The target is a four helix bundle protein from Robertkochia marina: MMMTSRISYPQGNRRAQDLPVYKKAVEIFSMSRELVRLATADKNLLDMSLSRERLDRISSSLLSSSIGLAPSIAMVEGSPDPLMRIKSLRFLQQETGKLQRYCEQIDSRLGHSKTFVKRLQNEIVQFRKLQSHWVGRLRELN

The starting nanobody, numbered sequentially like the target: DVQLQESGGGLVQAGGSLRLSCAASGSIDDIFIMGWWRQAPGKEREFVARIIDRTNIALADSVKGRFTISIDSAENTLALQMNRLKPEDTAVYYCFALSTRVYWGQGTQVTVSS

In silico complex, binder last:
Amino acid sequence: MMMTSRISYPQGNRRAQDLPVYKKAVEIFSMSRELVRLATADKNLLDMSLSRERLDRISSSLLSSSIGLAPSIAMVEGSPDPLMRIKSLRFLQQETGKLQRYCEQIDSRLGHSKTFVKRLQNEIVQFRKLQSHWVGRLRELN
Amino acid sequence: DVQLQESGGGLVQAGGSLRLSCAASGSIDDIFIMGWWRQAPGKEREFVARIIDRTNIALADSVKGRFTISIDSAENTLALQMNRLKPEDTAVYYCFALSTRVYWGQGTQVTVSS
């Protein structure tokens, strides 16, 4: 199903894709996918989750949590149902916390000097800041 | 920034061997994954082999037992030893390195004639 929906009431068309928080979510997914493809020998999610290699299993979890960020933002912006918006926001916050933990697990298992992982951790920190700003704006509009 | 230069490609008969090298330069201290992907004409790039922290090796199923990946003690040069080559191994081989981001070489052509 297409994830596009109307989110702007009096001001015409406003797309979730233009939000800084949405763009950051896409960036986090892109970085997560890149890391996972290179580290797990391009395994699919099922093979990663069943792998004897711990790094592969953590990678499966990282990728899974990163996939849901942008769609959840789009759901919050476009859904007319307040309950669905609340559920989507809670899901987003939970997955963001998981991403932080998975990055910490990957960093600790790979030892010293994993600059890509540290860069991804920083992007997640920035995402949390953008998320807080975005949530504040949503409350002001209603 | 990291620069990667592949070498060692060429034309070889089926059953033959080639050794690819990938020299890394620039900001190399932060590289933690290196490896090879390849792209045959009309196909998407496919994984070949990678090494994490000089010790954790993974190879694609299609090349296990035939290809060996290694990195020398200087940590600047990645090698791919390709034995018992098949026409199906014909592709452009790309070296990659993951540090702050992924860096790719320009590729080196490997052609295996039947």

Every structure and effect described here comes from computational prediction rather than measurement.

Problem: Does the nanobody swap R50F hurt or help predicted binding?

Solution: It hurts greatly. Arg50 in CDR2 hydrogen-bonds to the backbone of target Ala39. Phenylalanine's side chain cannot donate that bond, and the variant has no reliable placement on the target.

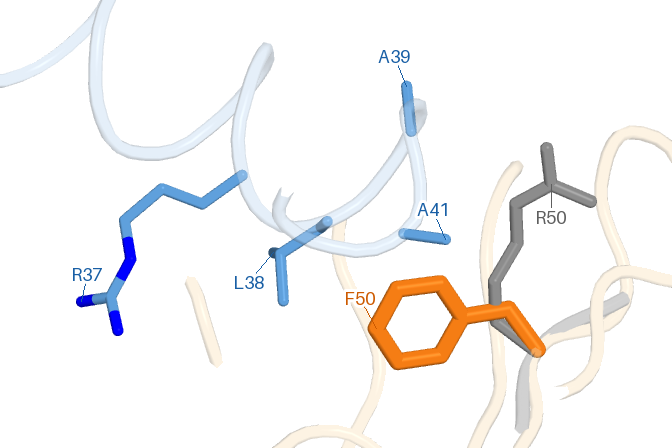
R50F overlaid on the earlier pose, with the old side chain gray, the new one orange, and target Arg37, Leu38, Ala39 and Ala41 blue. In every panel, a dashed line is a polar contact in that particular model; the text goes by what most predictions agree on, which may be fewer bonds.

Problem: Which is predicted to bind more tightly, I33L/I52V or the starting design?

Solution: The starting design, by far. Ile33 in CDR1 and Ile52 in CDR2 both rest against target Ala39, whereas the variant's docking is uncertain. Both replacements are hydrophobic, so shape probably matters, though neither swap can be blamed alone.

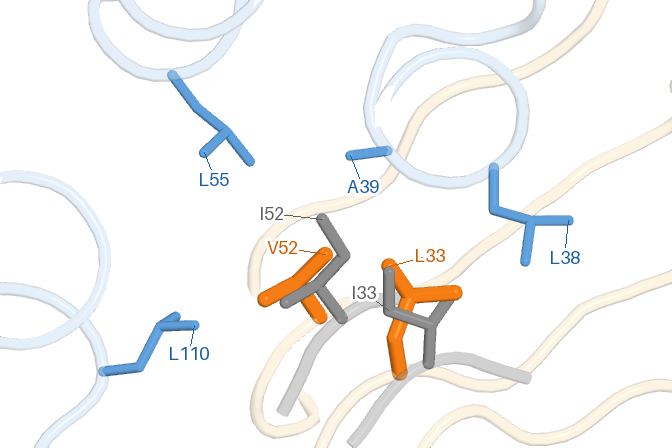
I33L/I52V beside target Leu38, Ala39, Leu55 and Leu110.

Problem: Is modelled binding stronger or weaker with S99G/T100W?

Solution: Much stronger, and this becomes the working design. In CDR3, Gly99 keeps serine's backbone bond to target Phe116, and Trp100 keeps threonine's contacts with target Thr115 and Arg119. Both add backbone hydrogen bonds to Thr115, and the broad tryptophan also lies against Arg119. These additions may explain the gain, which belongs to the pair.

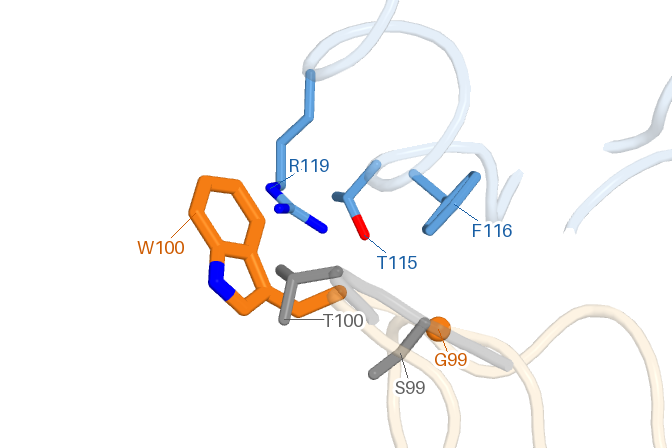
S99G/T100W beside target Thr115, Phe116 and Arg119.

Problem: Does R101K retain, exceed or fall short of the working design's predicted binding?

Solution: It retains it, and Arg101 stays. Either positive side chain at this CDR3 position only grazes target Phe116 and Arg119, although some neighbouring contacts rearrange.

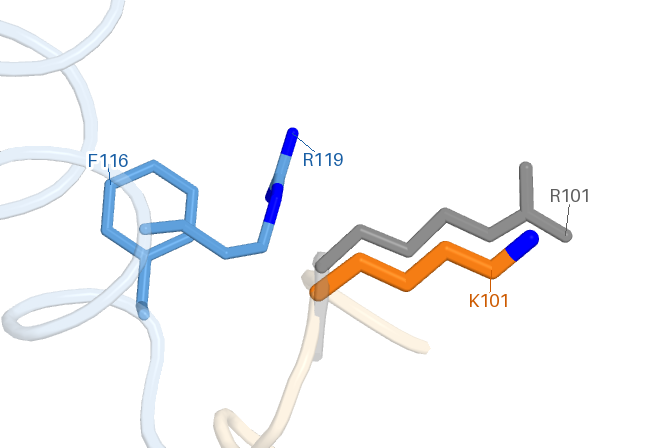
R101K near target Phe116 and Arg119.

Problem: Does D30K favour or disfavour computed binding?

Solution: It disfavours it. Aspartate and lysine at this CDR1 position both touch target Thr115, so the contacts leave the loss unexplained. Added positive charge may be unwelcome near target Lys114.

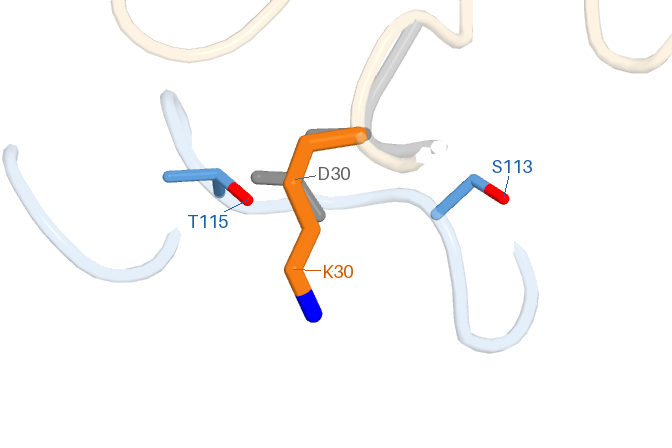
D30K near target Ser113 and Thr115.

Problem: Is G99E expected to hurt or help binding?

Solution: It helps, and Glu99 joins the working design. It keeps the backbone bond to target Phe116 and trades glycine's hydrogen bond to target Thr115 for packing against that residue. Binder Asp30 stops packing there, while binder Phe32 and Ile33 gain contact with target Val117 and Leu38, respectively, suggesting a snugger fit.

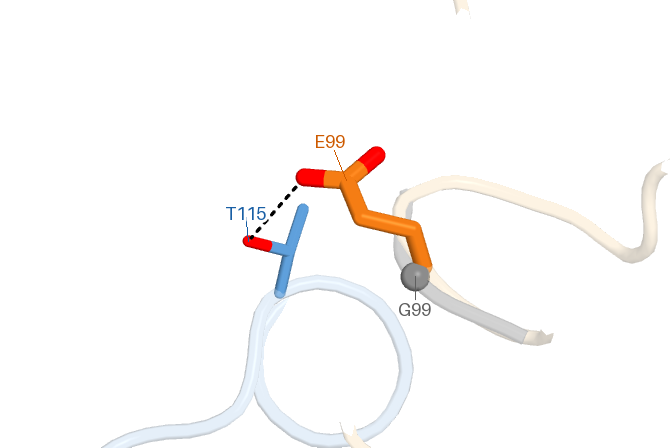
G99E beside target Thr115.

Problem: Which has the tighter predicted binding, D53S or the working design?

Solution: The working design. Asp53 in CDR2 touches target Leu110 and forms a salt bridge with target Lys114. Neutral serine hydrogen-bonds to the Leu110 backbone instead, apparently too little compensation for the charge pair. Binder Phe32 also loses contact with Lys114.

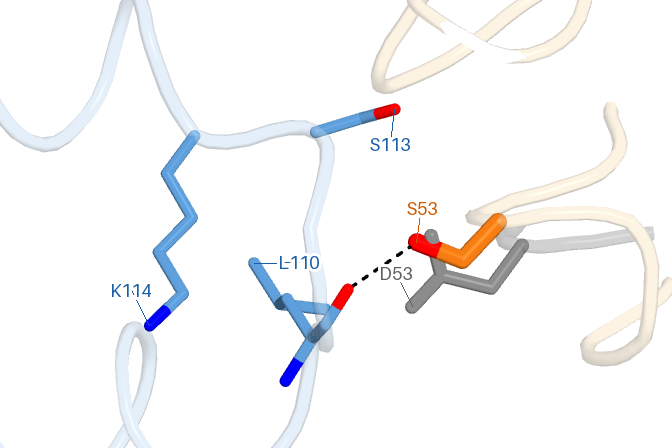
D53S beside target Leu110, Ser113 and Lys114.

Problem: Stronger or weaker: which describes computed binding with D53E?

Solution: Weaker. Glutamate keeps the charge but lies against target Leu110 and His112 without the Lys114 salt bridge. Its extra carbon probably puts the carboxylate out of position.

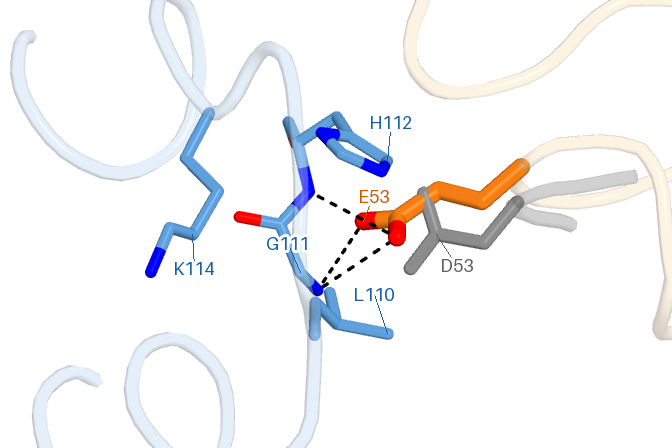
D53E among target Leu110, Gly111, His112 and Lys114.

Problem: Does F32R match, exceed or fall short of the working design's modelled binding?

Solution: It falls far short. Phe32 in CDR1 nestles among target Leu35, Leu110, Lys114 and Val117, while arginine finds no lasting contact. The nanobody shifts and loses its Asp53 salt bridge. This largely oily patch, edged by a lysine, seems ill suited to positive charge.

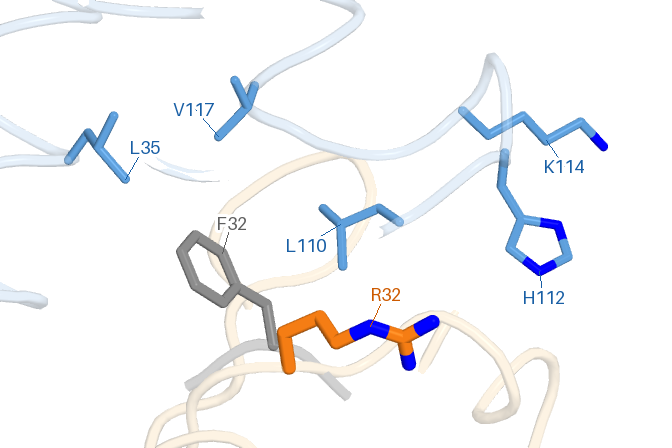
F32R with target Leu35, Leu110, His112, Lys114 and Val117.

Problem: Is I52E predicted to favour or disfavour binding?

Solution: It strongly disfavours it. Binder Ile52 covers target Ala39, and with glutamate no dependable bound arrangement emerges. Burying a charge against alanine's methyl group is probably costly.

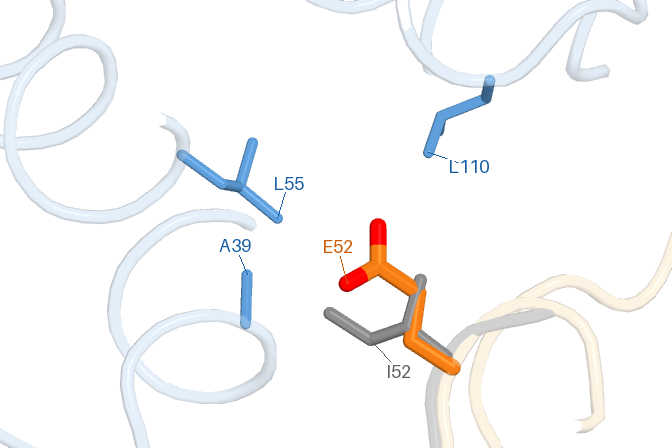
I52E overlaid on the earlier pose, beside target Ala39, Leu55 and Leu110.

Problem: Does R50L hurt or help modelled binding?

Solution: It hurts badly, leaving the nanobody's position uncertain. Like phenylalanine, leucine cannot replace arginine's hydrogen bond to the backbone of target Ala39. Both rounds suggest that this position needs a long hydrogen-bond donor.

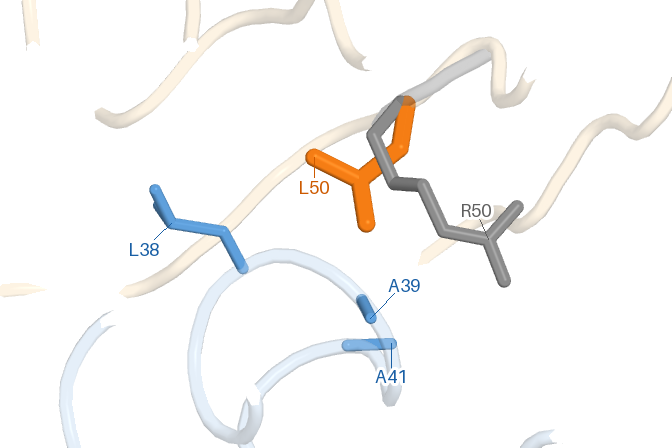
R50L overlaid on the earlier pose, beside target Leu38, Ala39 and Ala41.

Problem: Which is expected to bind more tightly, F32W/F96D or the working design?

Solution: Neither; they look equivalent, so the working design stays. Trp32 keeps phenylalanine's partners and adds target Leu55, Ile106 and Phe116, and new hydrogen bonds appear elsewhere. In CDR3, however, Asp96 scarcely reaches target Leu38, which Phe96 presses against. A gain may offset a loss, but neither swap is tested alone.

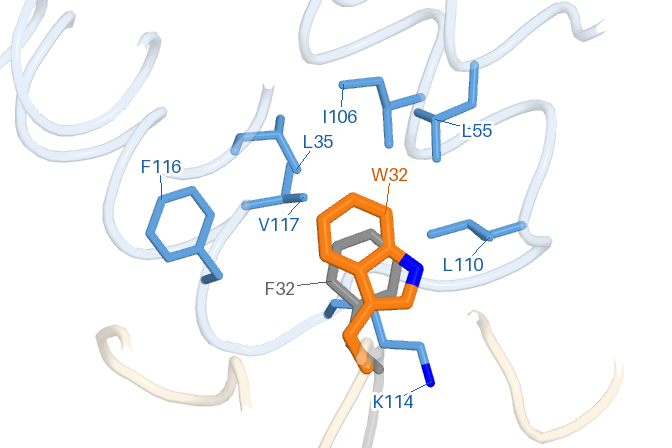
F32W among target Leu35, Leu55, Ile106, Leu110, Lys114, Phe116 and Val117.

Problem: Does F32L make predicted binding stronger or weaker?

Solution: Stronger, and Leu32 is carried forward. It keeps target Leu110, Lys114 and Val117 as partners and exchanges Leu35 for Phe116. The branched hydrophobic side chain may fit this patch better than a flat ring.

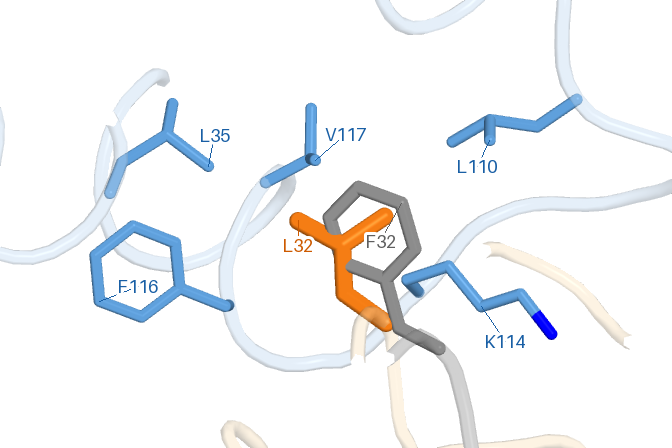
F32L among target Leu35, Leu110, Lys114, Phe116 and Val117.

Problem: Does V102Y retain, exceed or fall short of the working design's computed binding?

Solution: It falls far short. Val102 in CDR3 sits against Glu34 and Leu38 on a target helix, and tyrosine keeps only Leu38. The ring may be too bulky here, and a new hydrogen bond from binder Arg50 to the Leu38 backbone does not compensate.

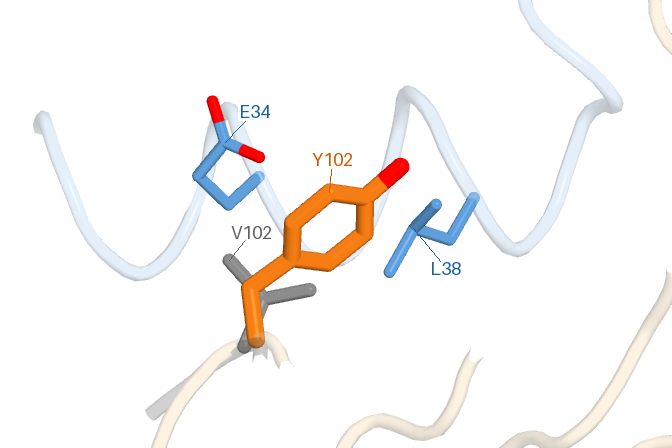
V102Y beside target Glu34 and Leu38.

Problem: Does E99D favour or disfavour predicted binding?

Solution: It sharply disfavours it. Aspartate preserves the backbone bond to target Phe116 but loses glutamate's packing against Thr115. Binder Asp29 and Asp30 also lose backbone bonds to target Lys114 and Thr115. Since the charge is unchanged, glutamate's longer reach probably helps seat both binder loops.

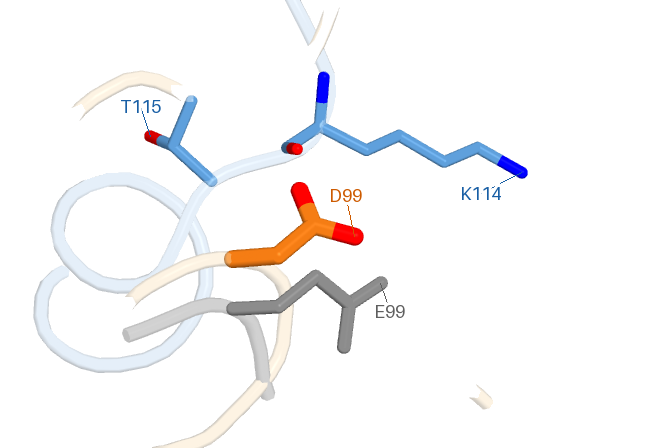
E99D near target Lys114 and Thr115.

Problem: Does R101Y hurt or help computed binding?

Solution: It hurts greatly. Binder Arg101 only brushes target Arg119, whereas tyrosine settles against it. The contacts do not explain this loss, a reminder that added contact need not improve a design.

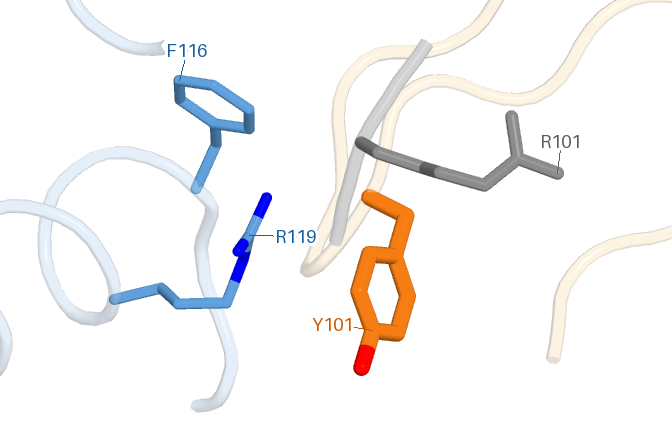
R101Y near target Phe116 and Arg119.

Problem: Which is modelled as the tighter binder, F96Q/E99D or the working design?

Solution: The working design, by a wide margin. Gln96 still touches target Leu38, but Asp99 again gives up target Thr115, and the same CDR1 backbone bonds vanish. E99D alone causes a large drop, so this round says little about glutamine.

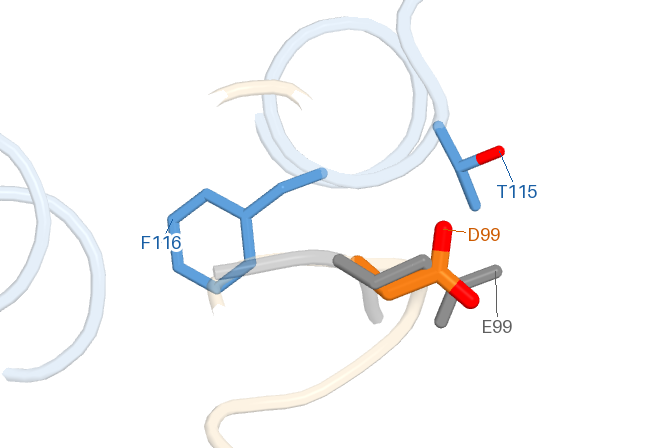
E99D beside target Thr115 and Phe116.

Problem: Is binding expected to be stronger or weaker with D29N/D53K?

Solution: Much weaker. Asp29 in CDR1 touches target His112 and makes a backbone hydrogen bond to Lys114, while Asn29 holds no steady contact. Binder Lys53 still meets target Leu110 but loses aspartate's bond to the Gly111 backbone and its Lys114 salt bridge. Repulsion between the lysines is plausible, though the swaps' effects cannot be separated.

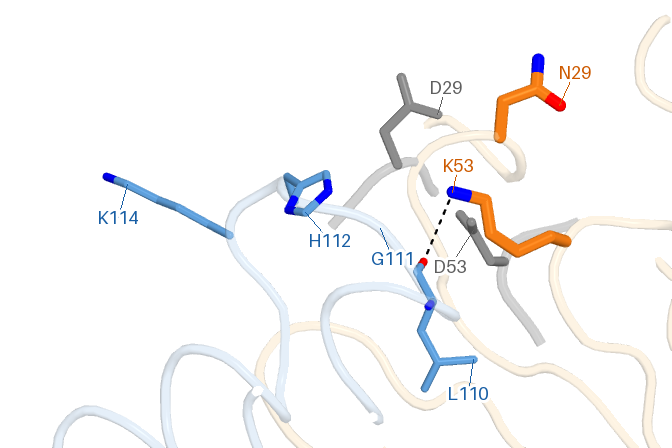
D29N/D53K near target Leu110, Gly111, His112 and Lys114.

The best design overall carries F32L/S99E/T100W and is predicted to bind far better than the starting nanobody: DVQLQESGGGLVQAGGSLRLSCAASGSIDDILIMGWWRQAPGKEREFVARIIDRTNIALADSVKGRFTISIDSAENTLALQMNRLKPEDTAVYYCFALEWRVYWGQGTQVTVSS

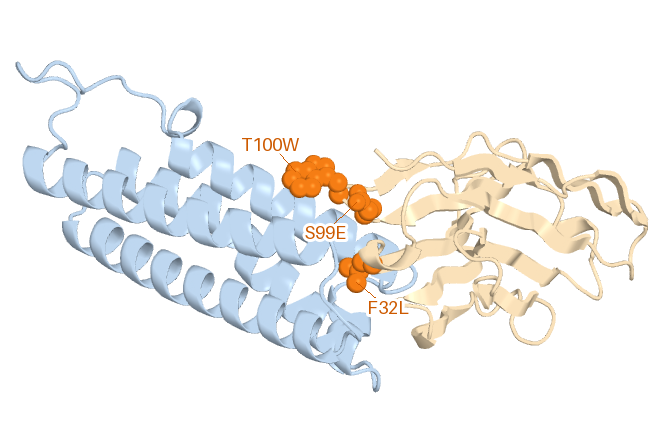
The final complex, with the target pale blue, the binder pale orange and side chains that differ from the start as orange spheres.

The predictions favour a binder that holds two target regions together. Along the helix bearing target Glu34, Leu38 and Ala39, they favour hydrophobic packing from binder Ile33, Ile52 and a compact Val102, with Arg50 donating a hydrogen bond to the backbone. Binder Trp37, Phe47, Phe96 and Leu98 also pack on or beside this helix, though none is varied alone.

From target Leu110 to Arg119, they favour a hydrophobic side chain at binder position 32, with leucine the best single swap tried, and a short acid at 53 to pair with target Lys114. Binder Glu99 and Trp100 pack against target Thr115, amid backbone hydrogen bonds from CDR1 and CDR3.

They argue against positive charge at binder positions 30 and 32, and probably 53, as well as an acid at 52, hydrophobic replacements at 50, and tyrosine at 101 or 102. Length appears to matter even when charge is kept: the predictions prefer aspartate at 53 and glutamate at 99.